The binder covers a largely helical surface of a GPP34 family phosphoprotein from Peribacillus, edged by loops and a short stretch of strand. All the structures and effects on binding described here are inferred by computation, and none has been measured.

The target sequence is: MRDIVIGEEFITLSEGRKIRFSFIGRKRIIQMYAVGGMFFDLLINNLIAFDEKNKIIVTDESYNSNNEALKQLLILINSKQPMTFKRWMRYLSIPSKNRRGLYTKLLAKSDNSEAAQERIVQRIRAELLEPEQVTVEIITLSLLLKSSKLLNQYFSSYEVKQLENRIKELKQNDHKRWKDIKNINKEIEFMDAIILTSAVVI

The starting design, a 76-residue minibinder, is: PPPPLTPQERFDKAFDYALIAMDQIDDERDTDNISNAVLPKVVARLIELVRSDDKLYSKAEVRAIVEEAVKEEENN

Structure prediction before any mutation:
Amino acid sequence: MRDIVIGEEFITLSEGRKIRFSFIGRKRIIQMYAVGGMFFDLLINNLIAFDEKNKIIVTDESYNSNNEALKQLLILINSKQPMTFKRWMRYLSIPSKNRRGLYTKLLAKSDNSEAAQERIVQRIRAELLEPEQVTVEIITLSLLLKSSKLLNQYFSSYEVKQLENRIKELKQNDHKRWKDIKNINKEIEFMDAIILTSAVVI
Amino acid sequence: PPPPLTPQERFDKAFDYALIAMDQIDDERDTDNISNAVLPKVVARLIELVRSDDKLYSKAEVRAIVEEAVKEEENN
């Protein structure tokens, strides 16, 4: 099981940075991206999966993670009838104790220093720009950073273009990993559509 | 007495009500297939309404707006 927490690292990389404009406020947008990242952390580690109707189900009920935020999210998912990721994000986007509680637990773990940001950026750069095969975790985090307008604050236009090329190469060379990334990208695109709509200026 | 809500605050409440309505519609239909085009249409309508008057729209009024957008997308 990987120790990397996509939601946690998103919080770290959002610190002190301009995020995409949101009519519903910077705090809610960051919380939505971070909690969305937690869902992807669970999915990538096979703690949840999509059923035949694209609804999220828990596949490992052992709860042997020391991560309090992920543990609480698994409890929340089990407390309701299965729903799609789209519906989970709608449910959690409304001001709620659940979204705030999950975010608070993630924030308590995050390291918001510039040194932590640099370490995460260098890890992303090493995976995206090297000839080796890139992991689903790094692609997913990079796509969240792109959706939130953080990616161009850490990477040049050339490096962002390399992300697109790495995804294209993966499609051609590793069909199973491509299907996993395609499914995650579809869910990120839906999350982006909700957030983009909420960014309307009155 | 509390201060009147700003246009932004009125939009925020109506937007939250729209998300609730979309979940209610999906539950009632036992589906998860409201078009992604619905929410942008609803937002555009809510912006018009918030700009044109000082009314705070109820859950029921926002749901009617959402239902109209869902019906329009199904007829396209």

The calculation finds no convincing placement for this starting design. Every mutation is in the binder, and each variant is built on and compared with the incumbent, the best design so far.

D16N with T31D is predicted to boost binding greatly. The binder now has a defined pose, with N16 in helix 1 hydrogen-bonding to target R28 and resting against target P95, while D31 in the loop just grazes target K55. A neutral amide may tolerate partial burial better than a carboxylate, and the new acid may suit the nearby lysine, but their contributions cannot be separated. This variant becomes the incumbent.

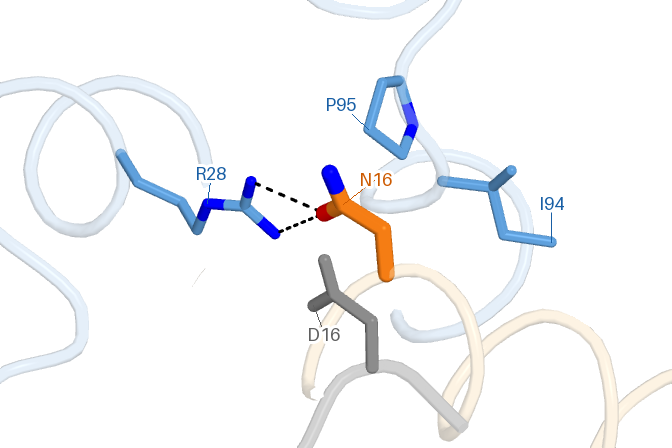
D16N beside target R28, I94 and P95, with the old side chain gray, the new one orange and target residues blue. Each close-up shows one of several predicted models, with close polar atoms joined by dashes; the description keeps to bonds found in a majority of the models.

The pair P40I and E74D is strongly disfavored by the calculation. P40 in helix 2 lies against target I194 and T197, whereas I40 finds no lasting partner, and position 74 in helix 3 has none in either form. The binder shifts, with Q8 and F11 leaving target F23 and F11 moving to target R28, I195 and S198. Removing the proline may alter how helix 2 sits.

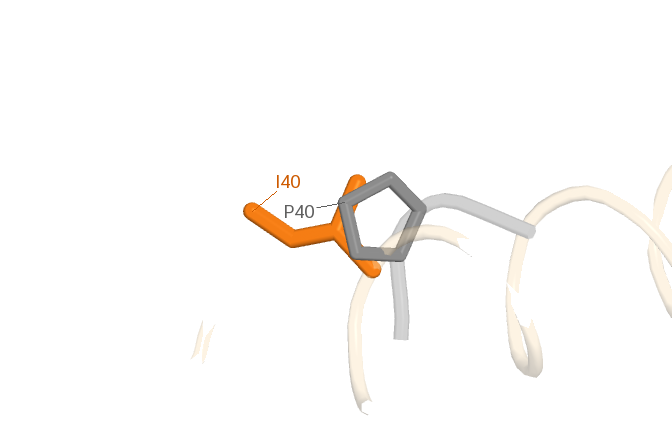
P40I, with the old binder overlaid on the new pose and no target residue near enough to draw.

A variant combining Q24E, P40I, D53G and E74D is predicted to bind better. In its shifted pose, I40 meets target F190, F15 gains target I194, and F11 exchanges target F23 for target S198 and I202. Hydrophobic side chains from two binder helices thus gather along one target helix. Only Q24E and D53G distinguish this from the previous variant, yet neither position touches the target steadily, so their effect is presumably indirect, perhaps through charge or loop geometry. All four mutations pass into the new incumbent.

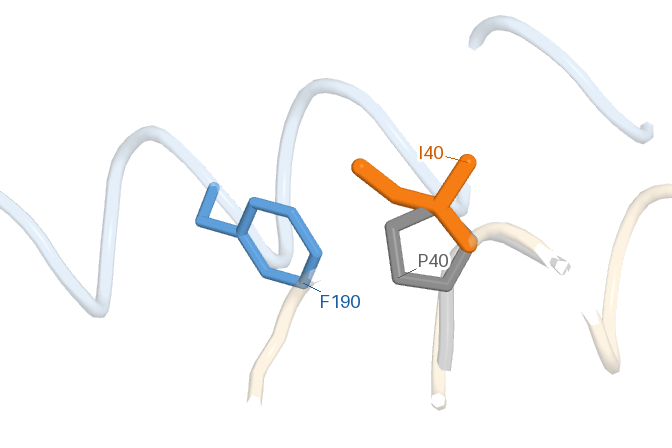
P40I beside target F190, with the old binder overlaid on the new pose.

Together, Q8M, L19K, N36V and I40V are expected to hurt badly, and the binder no longer docks reliably. In the incumbent, L19 nestles against target R90, S93 and I94, and N36 hydrogen-bonds to target R90 and E187. Lysine would bring a positive charge beside that arginine, and valine cannot replace the amide's bonds, so either could contribute to the loss.

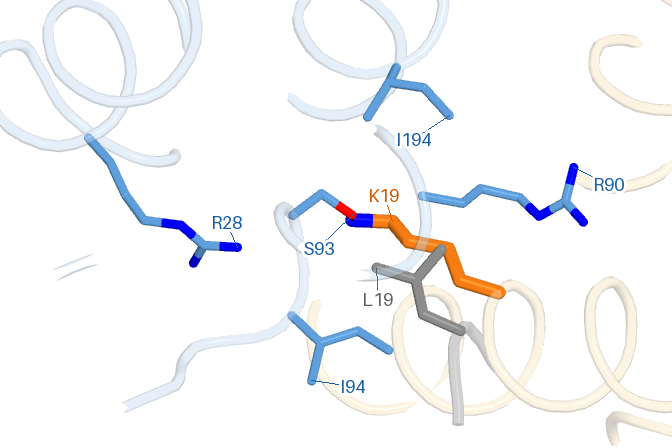
L19K with target R28, R90, S93, I94 and I194.

The calculation strongly disfavors Q8R, F15M, L19F and V43L as a set. The pose changes: R8 bonds to the backbone of target F23, and F19 keeps target R90 and I94 but loses S93. Positions 15 and 43 both leave target I194, M15 for target I94 and L43 for target T197. Since those replacements remain hydrophobic, shape may matter here as much as greasiness.

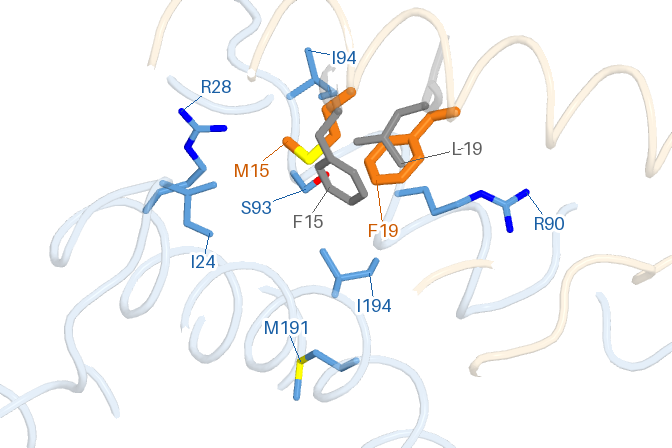
L19F and F15M among target I24, R90, S93, I94 and I194.

With F15Y and N33V, the design is predicted to bind far worse. As the binder moves, Y15 hydrogen-bonds to target T197 and S198 instead of lying on target I194. V33 touches target K86 but forfeits the asparagine's hydrogen bond to target T84. The new polar contacts apparently do not repay what is lost.

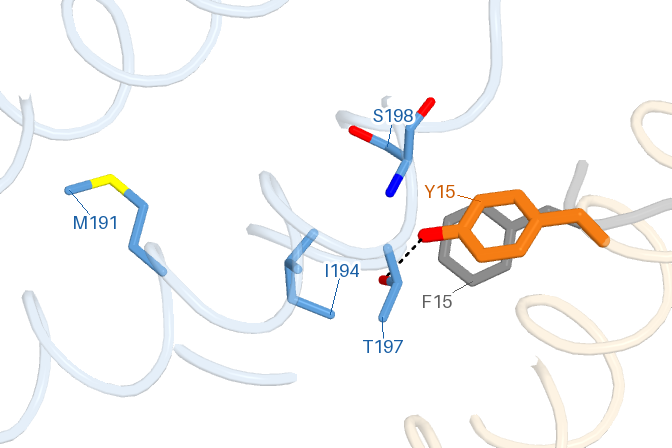
F15Y near target M191, I194, T197 and S198.

D27E, N33D, N36D and V43R are jointly predicted to diminish binding. The salt bridge to target R87 passes from position 27 to D33, and R43 adds hydrogen bonds to target T197 and S198. D36 pairs with target R90 but also sits close to the like charge of target E187. A neutral amide, able to both donate and accept hydrogen bonds, probably fits better between those opposite charges.

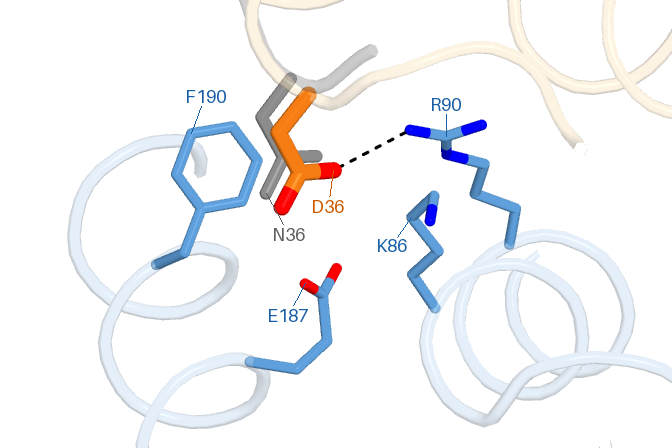
N36D among target K86, R90, E187 and F190.

Combining P7M, F15V, N33Y and I34E is expected to hurt severely. No dependable pose remains, so only the old contacts offer clues. Valine may be too short to reach target I194 as F15 does, and tyrosine may be too bulky to reproduce the bond from N33 to target T84.

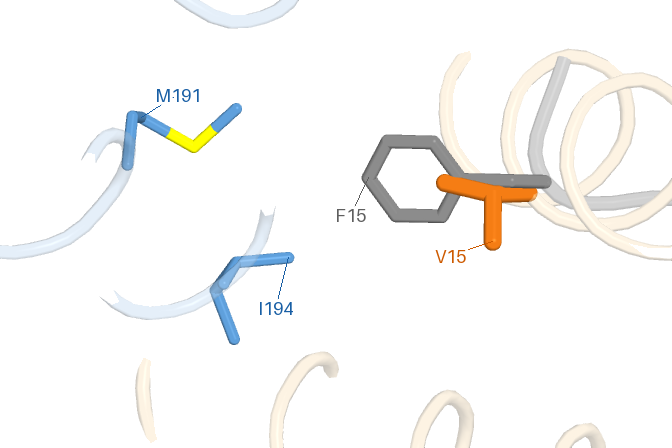
F15V near target M191 and I194, with the variant superposed on the earlier design's pose.

The variant carrying L19V, D31E, N36L and R51Y is heavily disfavored by the calculation, and its placement becomes uncertain. These mutations shorten the side chain facing target I94, lengthen the acid paired with target K53 and K55, remove the amide linking target R90 and E187, and replace the arginine lying on target V201. No single cause can be picked out.

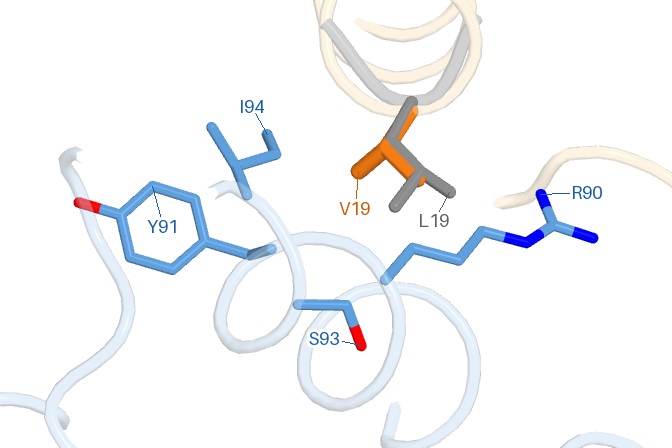
L19V with target R90, Y91, S93 and I94, the variant placed on the earlier design's pose.

N16A, I40E, V43Q and V70I are predicted to diminish binding sharply. A16 only skims target P95, and position 70 stays out of the interface. In the altered pose, E40 and Q43 give up target F190 and I194 for the neighborhood of target T197, and F15 also loses target I194. Polar side chains seem poorly matched to this hydrophobic stretch.

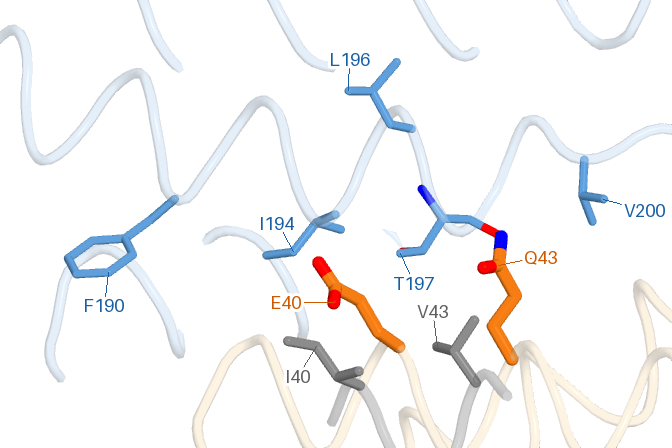
V43Q and I40E near target F190, I194, L196, T197 and V200.

Q8E with D12E is predicted to leave binding about the same. E12 preserves the salt bridge to target R28, and both new glutamates, along with F11 and F15, touch target F23. F15 meanwhile loses target I194, so gains and losses may cancel. The incumbent stays.

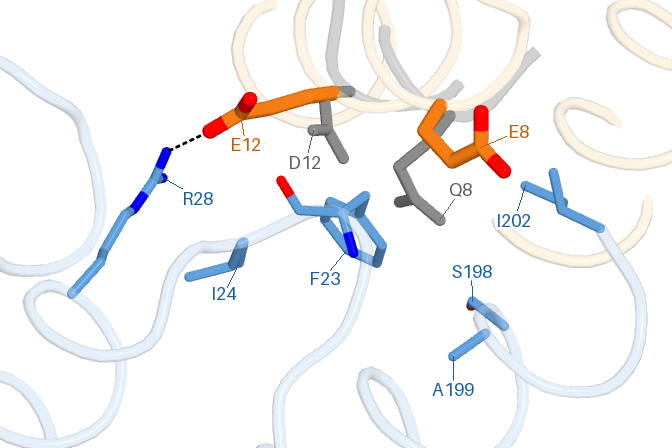
Q8E and D12E with target F23, I24, R28, S198, A199 and I202.

A design bearing F11K, L19K, I20V and D27A is predicted to bind much worse, with no settled position on the target. Lysines replace the hydrophobic side chains that meet target I202 and I94, valine trims another contact with target I94, and alanine cannot form D27's salt bridge to target R87. The damage is plausibly spread along helix 1.

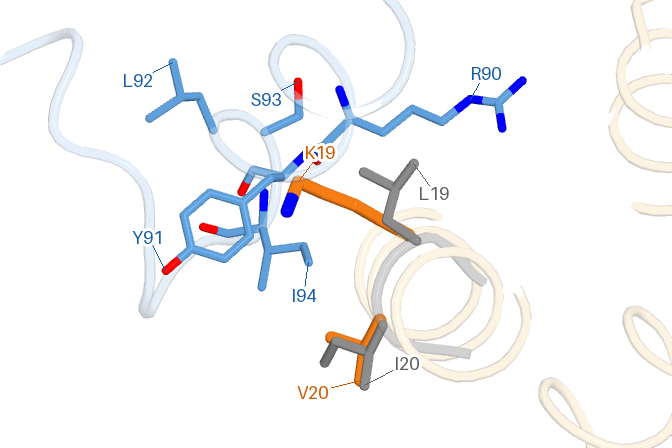
L19K and I20V beside target R90, Y91, S93 and I94, with the variant superposed on the earlier design's pose.

The calculation strongly disfavors the combination of P7K, I20D, D26E and R51K, and cannot place it with confidence. I20D is a reasonable suspect, since it puts a charge where isoleucine lies against target I94. However, D26 and R51 also touch the target, at R87 and V201, so even their conservative replacements may matter.

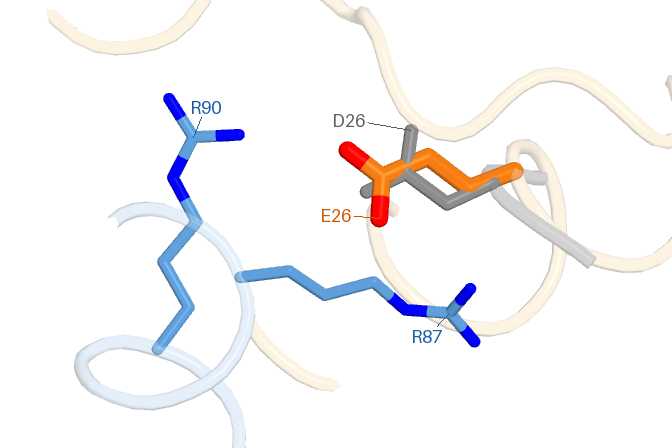
D26E near target R87 and R90, with the variant overlaid on the earlier design's pose.

D26N and I40L together are expected neither to help nor to hurt. N26 still rests on target R87, suggesting that a charge is dispensable there, while L40 only brushes target F190 and I194. In the loop, D32 gains hydrogen bonds to target T84 as D31 loses its salt bridges to target K53 and K55, perhaps an even trade. Neither mutation is kept.

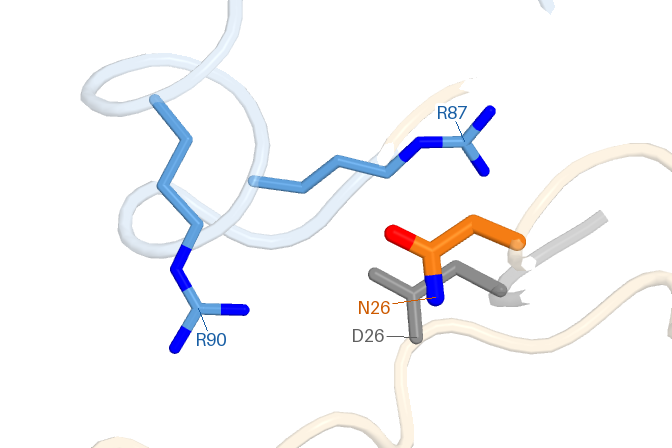
D26N beside target R87 and R90.

Pairing D23H with D31T is predicted to diminish binding greatly. H23 lies against target M83 and Y91, giving up the aspartate's salt bridge to target R87 and its contact with target I94. T31, the starting residue restored, no longer engages target K53 and K55. Losing acids that face a basic surface is a likely explanation, though the share of each is unknown.

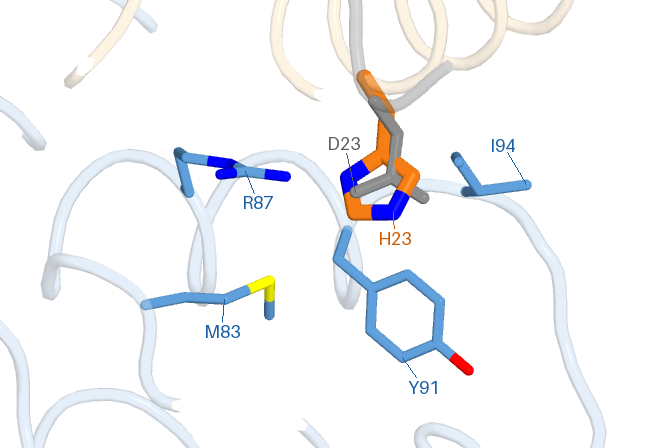
D23H among target M83, R87, Y91 and I94.

The set I20L, I34M, N36L and I40A is expected to hurt a great deal. L20 keeps its contact with target I94, but the binder slides: the backbone at position 34 bonds to target K86 instead of R90, L36 moves to target A193, and A40 trades target F190 for T197. This may reflect the loss of both N36's hydrogen bonds and I40's bulk.

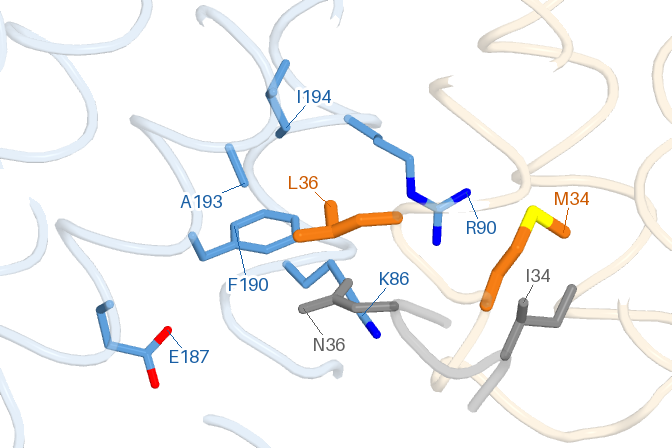
N36L and I34M with target K86, R90, E187, F190, A193 and I194.

With D12G, N16E, N36Y and I47L, the variant is predicted to bind far worse and has no trustworthy pose. Glycine removes the salt bridge to target R28 and may loosen helix 1, while glutamate returns a charge beside target P95. Tyrosine may also crowd the space between target R90 and E187, but these effects cannot be disentangled.

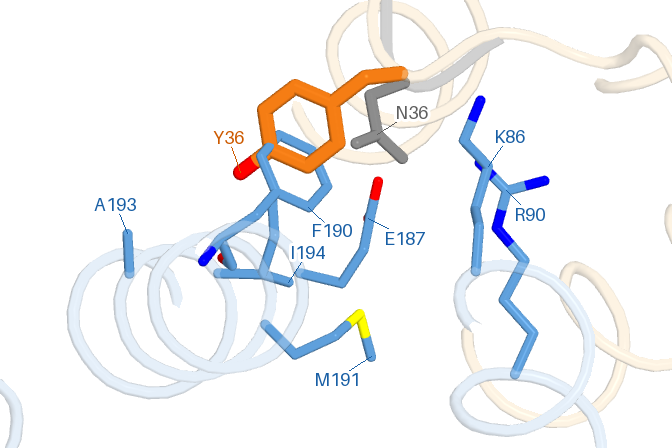
N36Y near target K86, R90, E187 and F190, with the variant superposed on the earlier design's pose.

The best design overall is the third variant, which carries D16N, Q24E, T31D, P40I, D53G and E74D and is predicted to bind far better than the start, with a confidently modelled interface.

Its sequence is: PPPPLTPQERFDKAFNYALIAMDEIDDERDDDNISNAVLIKVVARLIELVRSGDKLYSKAEVRAIVEEAVKEEDNN

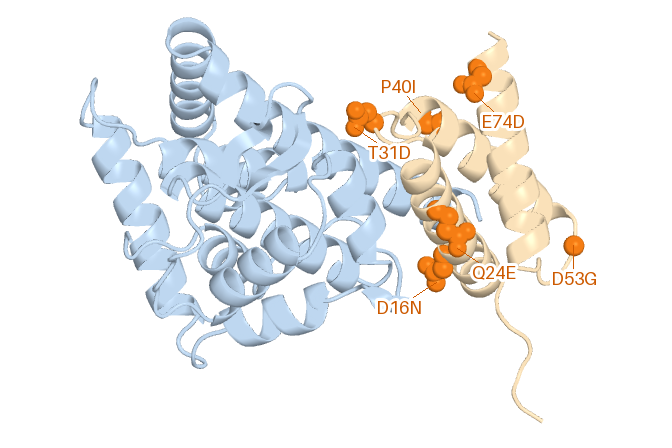
The whole final complex, with the target pale blue, the binder pale orange and side chains that differ from the start as orange spheres.

Against this target, the predictions favor a closely fitted hydrophobic face bordered by acids. On binder helix 1, F11 and F15 cover target I202 and I194, and L19 and I20 meet target I94. On helix 2, the aliphatic L39, I40, V43 and I47 follow target F190, I194, S198 and I202, with R51 lying on target V201. Around them, an acid at position 12 pairs with target R28, D23 and D27 with target R87, and D31 with target K53 and K55. Small neutral amides appear to suit position 33, beside target T84, and position 36, between target R90 and E187, while the binder's backbone at 34 and 35 also holds target R90.

The predictions tolerate Q8E with D12E, and D26N with I40L. They disfavor variants that put charged or polar groups into the hydrophobic face, reshape F15 or L19, strip the acids at 23 and 31, or replace N36. Because the mutations always come in groups, these preferences are firmer as a pattern than for any single position.